Designing a helical minibinder against a Micrococcaceae amidohydrolase

The target was an amidohydrolase from Micrococcaceae, possibly a single domain of the enzyme. Its site combined a helix near the N-terminus, a stretch of strand and the surrounding loops.

Target sequence: MIIQAGFDFQLIARPFIVPDGYLLPRLVVMGLDSEMQLDTIEVVSDEFAGTLEPFRDAILNAFDPKWTKYFAIAHAGIWCENSYDDPILVEARLLAEETEKQGVHMIGHFGIDETGYMSAMAHSYFDQYPSHKDLPRTMTHWVHSKIGVCG

Starting binder, 67 residues: LSEEVRELLEEVAELVEIVAPSGNPDFLEAYKLFVKEFDRMVKNPKTSDEDIVAFILDFIRFARRYV

Computed backbone of the complex, before any changes:
């Protein structure tokens, strides 16, 4: 499956995190190759408790940087909408900085609950953006860190 | 709402008219989540028009797969 939108990630992850409408404390990693082909789906925690740090090594071991070029994470629960310094958002940014050193780009971070989801990355441009065809496909700005601005 | 947002919502409506009659459960779930998130975004004064445009375009890219 080729990923074409950020919306694809949260729908792919949702059955693992909210099977039959029941929220489980899960953390999911979705790895993509250089052509945006989804090649890895791994539940790296069944005991997710609102922080990424305990699972950092499990996330990093979920894919091989030789083949995986992009990844997204999704987990149970949402964060504070107006807090740049929410621990989970800080941890995700640190994780993204580390994977960038390996040439692997974090392009999605989703919190999922029974009724909906939140995304830490408001703009994820893959191949085409009808009004903005020349925009980058990879790194997105952390929207929860800025008031009224994405990018 | 800006004219660009309204034009994109018309495109969403057209896609929904094409796809929804199939009864595809994945699409119907996605559309429900889209509507809920769109409503949240427009009610939040910190959400820019650029955020809304990008969100709708993201859903359109997703939805075109089902046409």
């Amino acid at each position: 499956m080729i990923i074409q939108a950020g919306f694809d990630f949260q729908l792919i992850a949702r059955p693992f995190i909210v099977p039959d409408g029941y929220l489980l404390p899960r953390l999911v990693v979705m790895g993509l190759d250089s052509e945006m082909q989804l090649d890895t789906i791994e539940v790296v925690s069944d005991e997710f408790a609102g922080t990424l740090e305990p699972f950092r090594d499990a996330i990093l071991n979920a894919f091989d940087p030789k083949w995986t070029k992009y990844f997204a994470i999704a987990h149970a629960g949402i964060w504070c909408e107006n807090s740049y310094d929410d621990p989970i958002l800080v941890e995700a940014r640190l994780l993204a900085e580390e994977t960038e050193k390996q040439g692997v780009h974090m392009i999605g971070h989703f919190g999922i609950d029974e009724t909906g989801y939140m995304s830490a990355m408001a703009h994820s441009y893959f191949d085409q953006y009808p009004s903005h065809k020349d925009l980058p496909r990879t790194m997105t700005h952390w929207v929860h860190s800025k008031i009224g601005v994405c990018g | 709402l800006s004219e660009e947002v309204r034009e994109l919502l018309e495109e969403v409506a057209e896609l929904v008219e094409i796809v929804a009659p199939s009864g595809n459960p994945d699409f119907l779930e996605a559309y429900k989540l889209f509507v809920k998130e769109f409503d949240r975004m427009v009610k939040n004064p910190k959400t820019s028009d650029e955020d809304i445009v990008a969100f709708i375009l993201d859903f359109i890219r997703f939805a075109r797969r089902y046409v």

Every structure and effect on binding described here came from computational prediction, and none was measured.

The target's helix presented F7 and L11 beside the charged D8 and R14, while the strand presented G116 and Y117. The binder met this surface mainly with its second and third helices. Each candidate was made from the best design so far, called the template, and compared with it. Mutations always refer to the binder.

The first candidate carried K36D. In the binder's second helix, K36 lay against target T115 and formed a hydrogen bond with it. The candidate ranked lower, and the template was kept. The mutant could not be placed reliably on the target. Aspartate is shorter and oppositely charged, so it probably could not replace the lysine's contact.

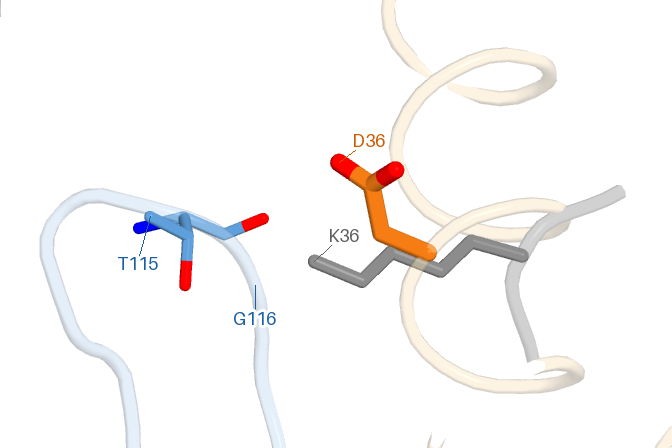
K36D beside T115 and G116, with the old side chain in gray, the new one in orange and target residues in blue. Each close-up shows one of several predicted models, with close polar atoms joined by dashes; the text follows the consensus of the predictions, so the two can differ.

K46P changed a loop lysine that rested on target N82. Predicted binding was about the same, and the mutation was not adopted. The proline only grazed target N82 and K146, which suggests that the lysine's contact had contributed little.

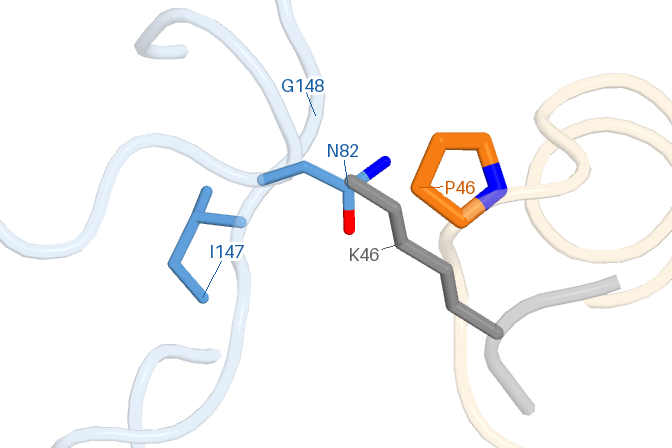
K46P with target residues N82, I147 and G148.

The next candidate combined E37N and R65K. E37, in the second helix, packed against target Y117. R65, in the third, made hydrogen bonds to target Q4 and the I2 backbone, and a salt bridge to D8. The pair ranked higher and became the template. N37 kept the packing and added a hydrogen bond to the Y117 backbone, while K65 retained the D8 salt bridge and merely packed on Q4. The binder also shifted, losing the salt bridge from its E29 to target R14. A short amide suits the exposed backbone of a strand, but neither mutation was tried alone, so the credit could not be divided.

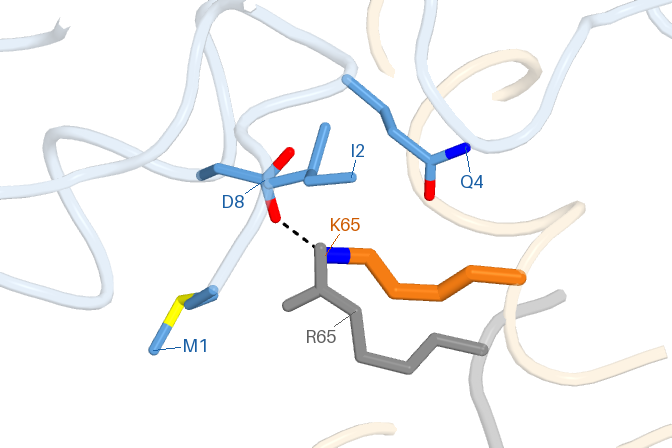
R65K with target residues M1, I2, Q4 and D8.

D58E lengthened an acidic side chain in the third helix. D58 packed on target A5 and G6 and accepted hydrogen bonds from the backbone of G6 and F7. Predicted binding was much weaker, and no dependable arrangement of the complex emerged. G6 and F7 begin a helix, where backbone NH groups lack partners and favor a nearby negative charge. Aspartate probably capped this helix end, and an extra methylene may have carried the carboxylate out of position.

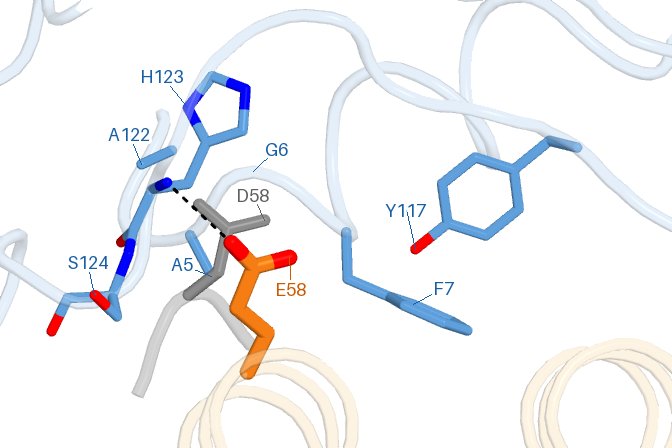
D58E with target residues including A5, G6, F7 and H123.

D58E was then paired with R61Q. Beside the backbone contacts of D58, R61 packed on target A5 and F126, hydrogen bonded to the F126 backbone and formed a salt bridge with D127. This candidate ranked far lower, with its position on the target unresolved. D58E alone had caused a large drop, so the result said little about R61.

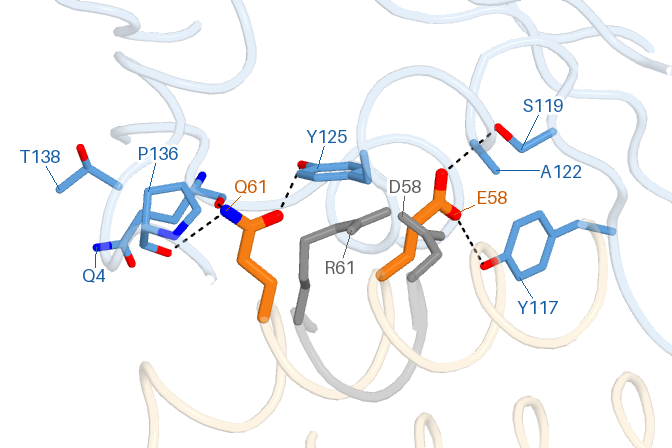
R61Q and D58E with target residues including Q4, Y117, S119 and Y125.

L33F put an aromatic ring in the second helix, where leucine packed on target R14. It was predicted to destabilize the complex and was dropped. F33 still touched R14, but the binder moved: its A30 lost contact with target F7, while D58 gained one. The larger, stiffer side chain may have pushed the second helix away from F7.

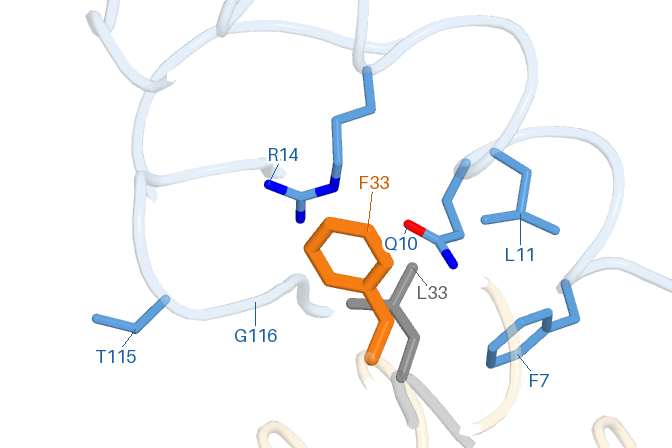
L33F with target residues including F7, Q10, L11 and R14.

D58N replaced the aspartate that bonded to the target's G6 and F7 backbone with an amide of nearly the same size. The candidate ranked far below the template, and its binding mode was uncertain. Since the shape was largely preserved, the likely loss was the negative charge, along with an oxygen that accepted hydrogen bonds.

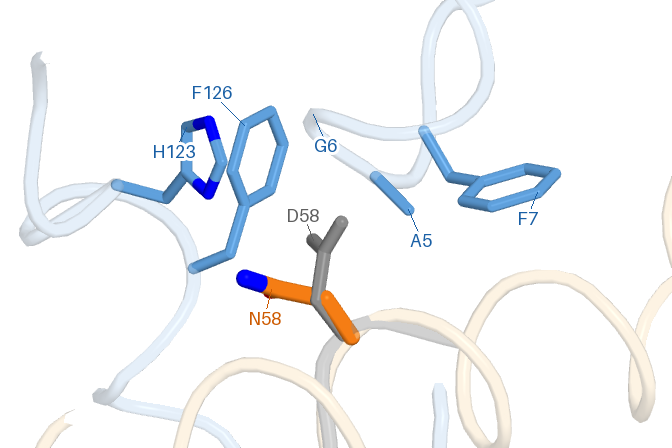
D58N drawn on the template's pose, near target A5, G6 and F7.

In N37L, leucine replaced the asparagine that packed on target Y117 and bonded to its backbone. Predicted binding became much weaker, and the binder found no convincing placement. Leucine is similar in size but cannot form side-chain hydrogen bonds, so it may have covered a polar backbone group without satisfying it.

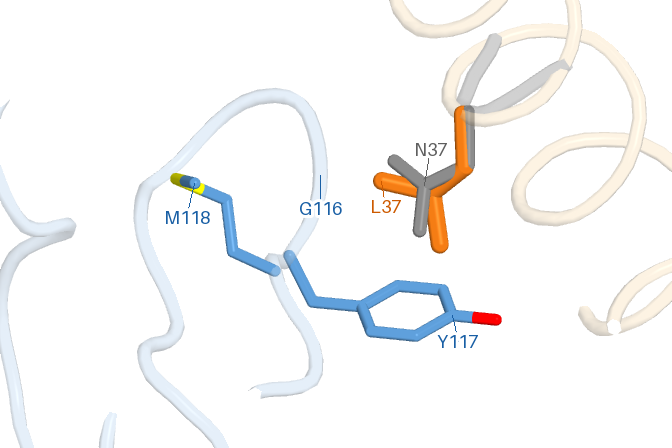
N37L drawn on the template's pose, with target G116, Y117 and M118.

D58H and R64H came together in the third helix. D58 held the start of the target helix, whereas R64 had no consistent partner on the target. The pair was predicted to destabilize the complex greatly, and no new contacts could be trusted. Losing the aspartate was the likelier cause, although R64H was never tested separately.

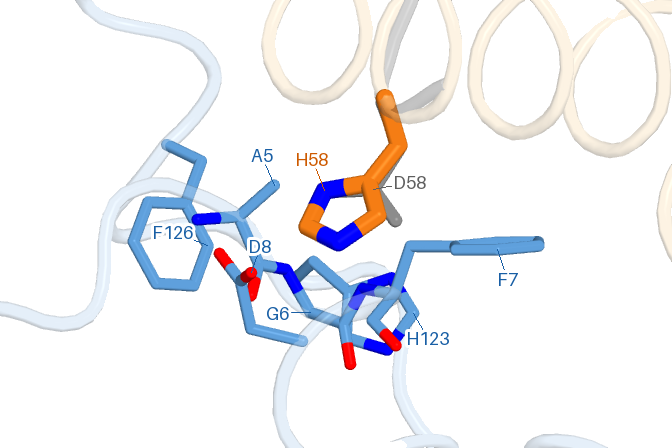
D58H drawn on the template's pose, near target A5, G6, F7 and D8.

Another candidate changed two neighbors, with D58Q and F59Y. Both original residues met target F7, D58 at its backbone and F59 by packing. It ranked much lower, without a well-defined complex. Glutamine is both longer than aspartate and neutral, which could account for the drop and left the effect of the tyrosine unknown.

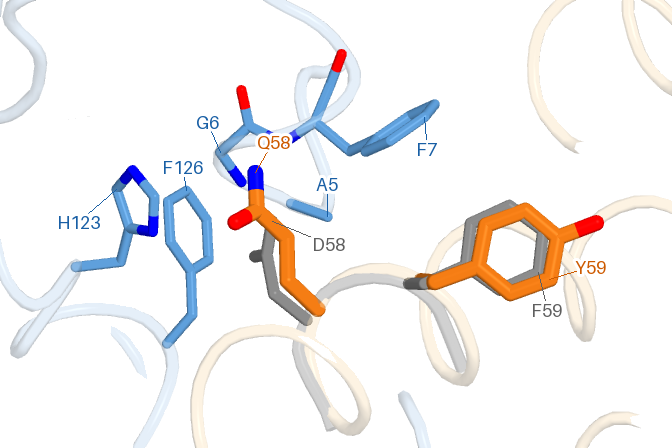
D58Q and F59Y drawn on the template's pose, near target A5, G6 and F7.

N37E restored the original glutamate, accompanied by F38H. N37 bonded to the backbone of target Y117, while F38 made no regular contact with the target. Predicted binding was weaker, so the template stood. In a shifted complex, E37 packed on Y117 without the hydrogen bond, and H38 remained out of contact. This fitted a useful role for that bond, though F38H might also have disturbed the binder's own packing.

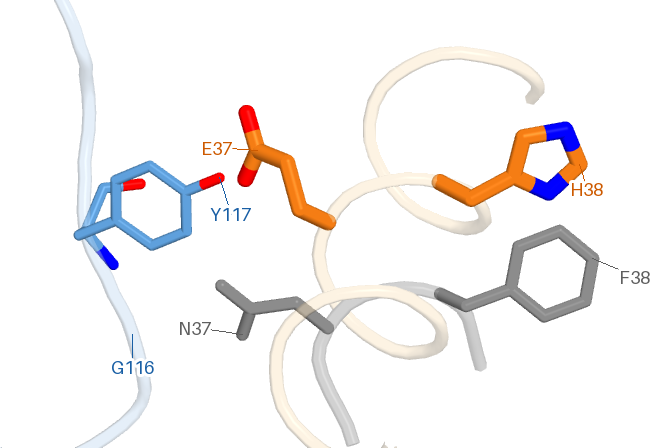
N37E and F38H with target residues G116 and Y117.

F62K introduced a charge in the third helix, where phenylalanine packed on target F7, D8 and L11. The mutation was predicted to destabilize the complex severely, and the docking became unreliable. Even with acidic D8 nearby, lysine was probably a poor substitute for a ring covering nonpolar surface.

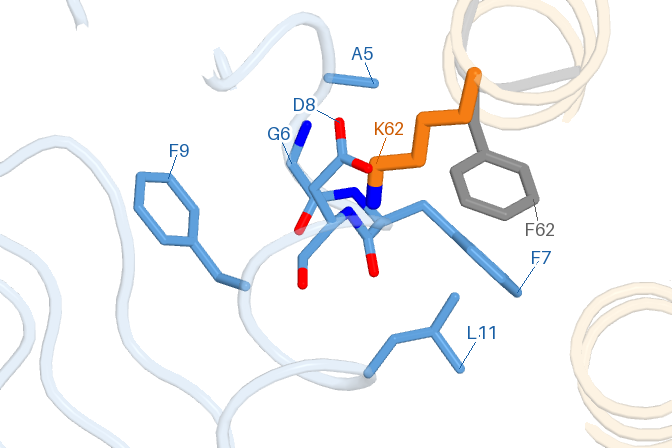
F62K drawn on the template's pose, near target F7, D8 and L11.

A30M enlarged a small residue in the second helix that touched target F7 and L11. This candidate ranked far higher and became the template. M30 kept both contacts and reached Q10. As the binder resettled, its D26 met target L11 and its L33 met F7 and Q10, although F62 lost touch with L11. The flexible, nonpolar methionine probably filled space that alanine had left open along the target helix.

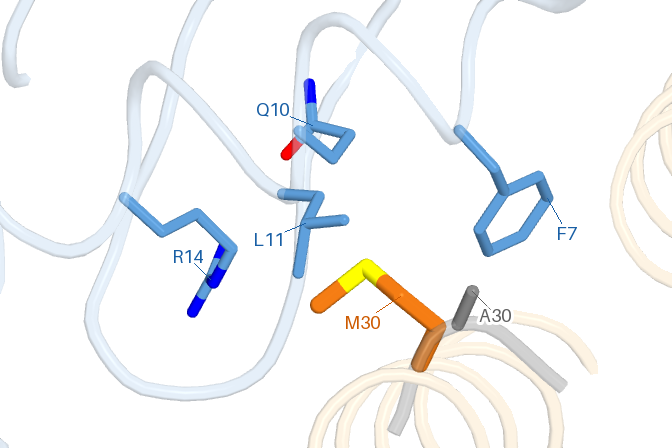
A30M with target residues F7, Q10, L11 and R14.

N37R and D58P were tried on this template. N37 bonded to the target backbone at Y117, and D58 did so at G6 and F7. Predicted binding was far weaker, with no clear placement of the binder. Proline cannot supply a carboxylate and tends to distort helices, while arginine is much longer than asparagine. Either could have contributed.

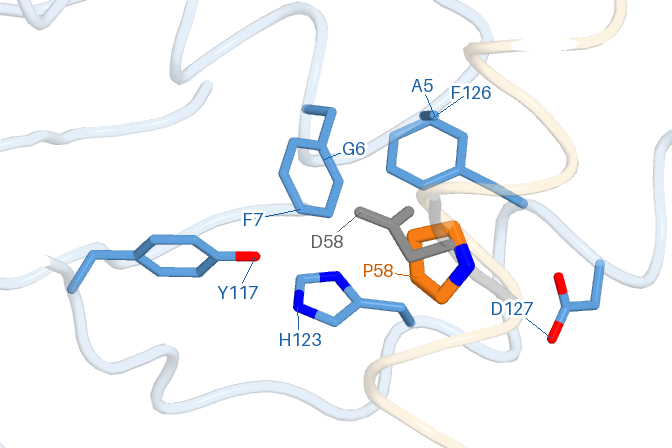
D58P drawn on the template's pose, with target residues including G6, F7 and Y117.

F62Y added a hydroxyl to the ring that now packed on target F7 and D8. The ranking was essentially unchanged, and F62 was retained. Y62 kept the same partners. With a shift of the binder, its R40 exchanged a salt bridge to target D113 for a hydrogen bond to the Y117 backbone. Set beside F62K, this suggested that the ring mattered and that a polar tip was tolerable.

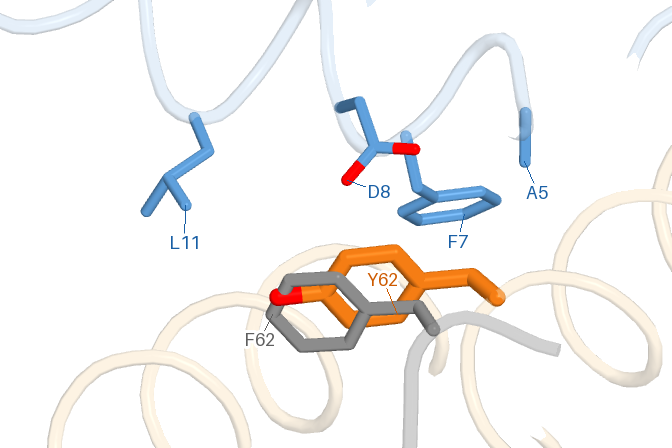
F62Y with target residues A5, F7, D8 and L11.

L57R was combined with D58Y. L57 only brushed target D127, while D58 sat against A5, G6 and F7. The candidate fell far down the ranking, and its contacts could not be assigned with confidence. A bulky, neutral tyrosine probably fitted the helix end poorly, obscuring whatever the arginine did.

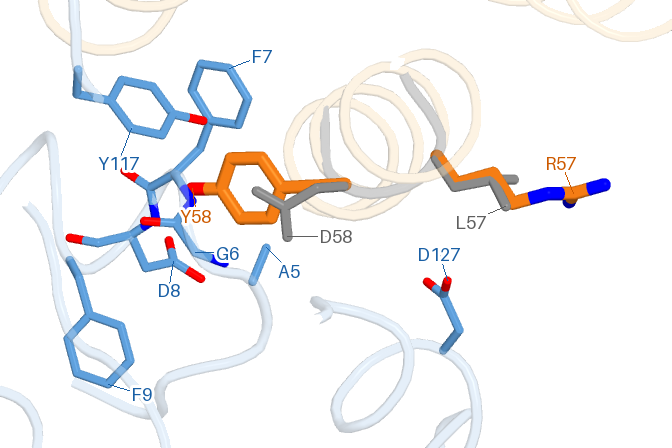
D58Y and L57R drawn on the template's pose, with target residues including G6, F7 and D127.

D58G removed the side chain that bonded to the target's G6 and F7 backbone. Predicted binding was much weaker, and the complex was poorly defined. Glycine adds no bulk, so crowding could not explain all the losses at this position. The aspartate itself seemed necessary, though glycine may also have loosened the binder's helix.

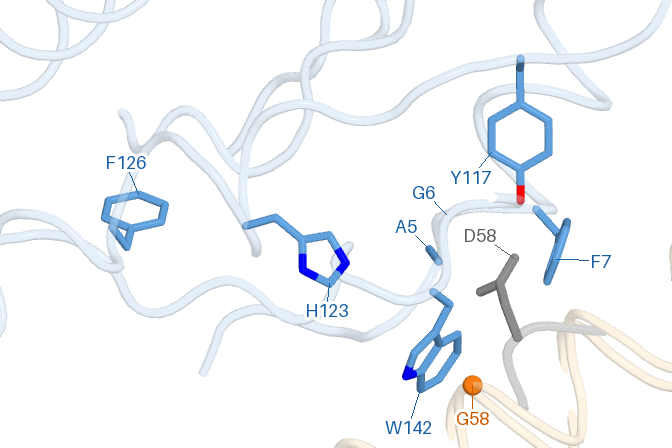
D58G with target residues including A5, G6, F7 and Y117.

The best design overall carried A30M, E37N and R65K. It ranked far above the start, and its interface was predicted with confidence.

Final binder: LSEEVRELLEEVAELVEIVAPSGNPDFLEMYKLFVKNFDRMVKNPKTSDEDIVAFILDFIRFARKYV

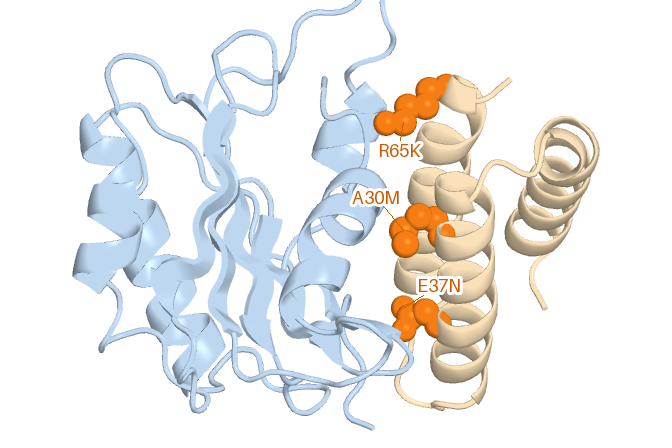
The final complex, with the target in pale blue, the binder in pale orange and the side chains changed from the start as orange spheres.

The predictions favored, above all, a short, negatively charged side chain at binder position 58, facing the backbone of target G6 and F7. Every candidate that replaced this aspartate ranked far lower. They also favored nonpolar cover around target F7 and L11, with methionine at binder position 30, leucine at 33 and an aromatic ring at 62. Binder F34, F55 and F59 completed the packing on F7, although none was varied alone.

Around this core, the predictions favored asparagine at binder position 37, bonded to the target's Y117 backbone, and lysine over aspartate at 36. Binder R40, E50, R61 and K65 formed salt bridges with target D113, K146, D127 and D8, respectively, but their individual value was not established. The changes to avoid, on this computed evidence, were any replacement of D58, leucine at 37, lysine at 62, phenylalanine at 33 and aspartate at 36.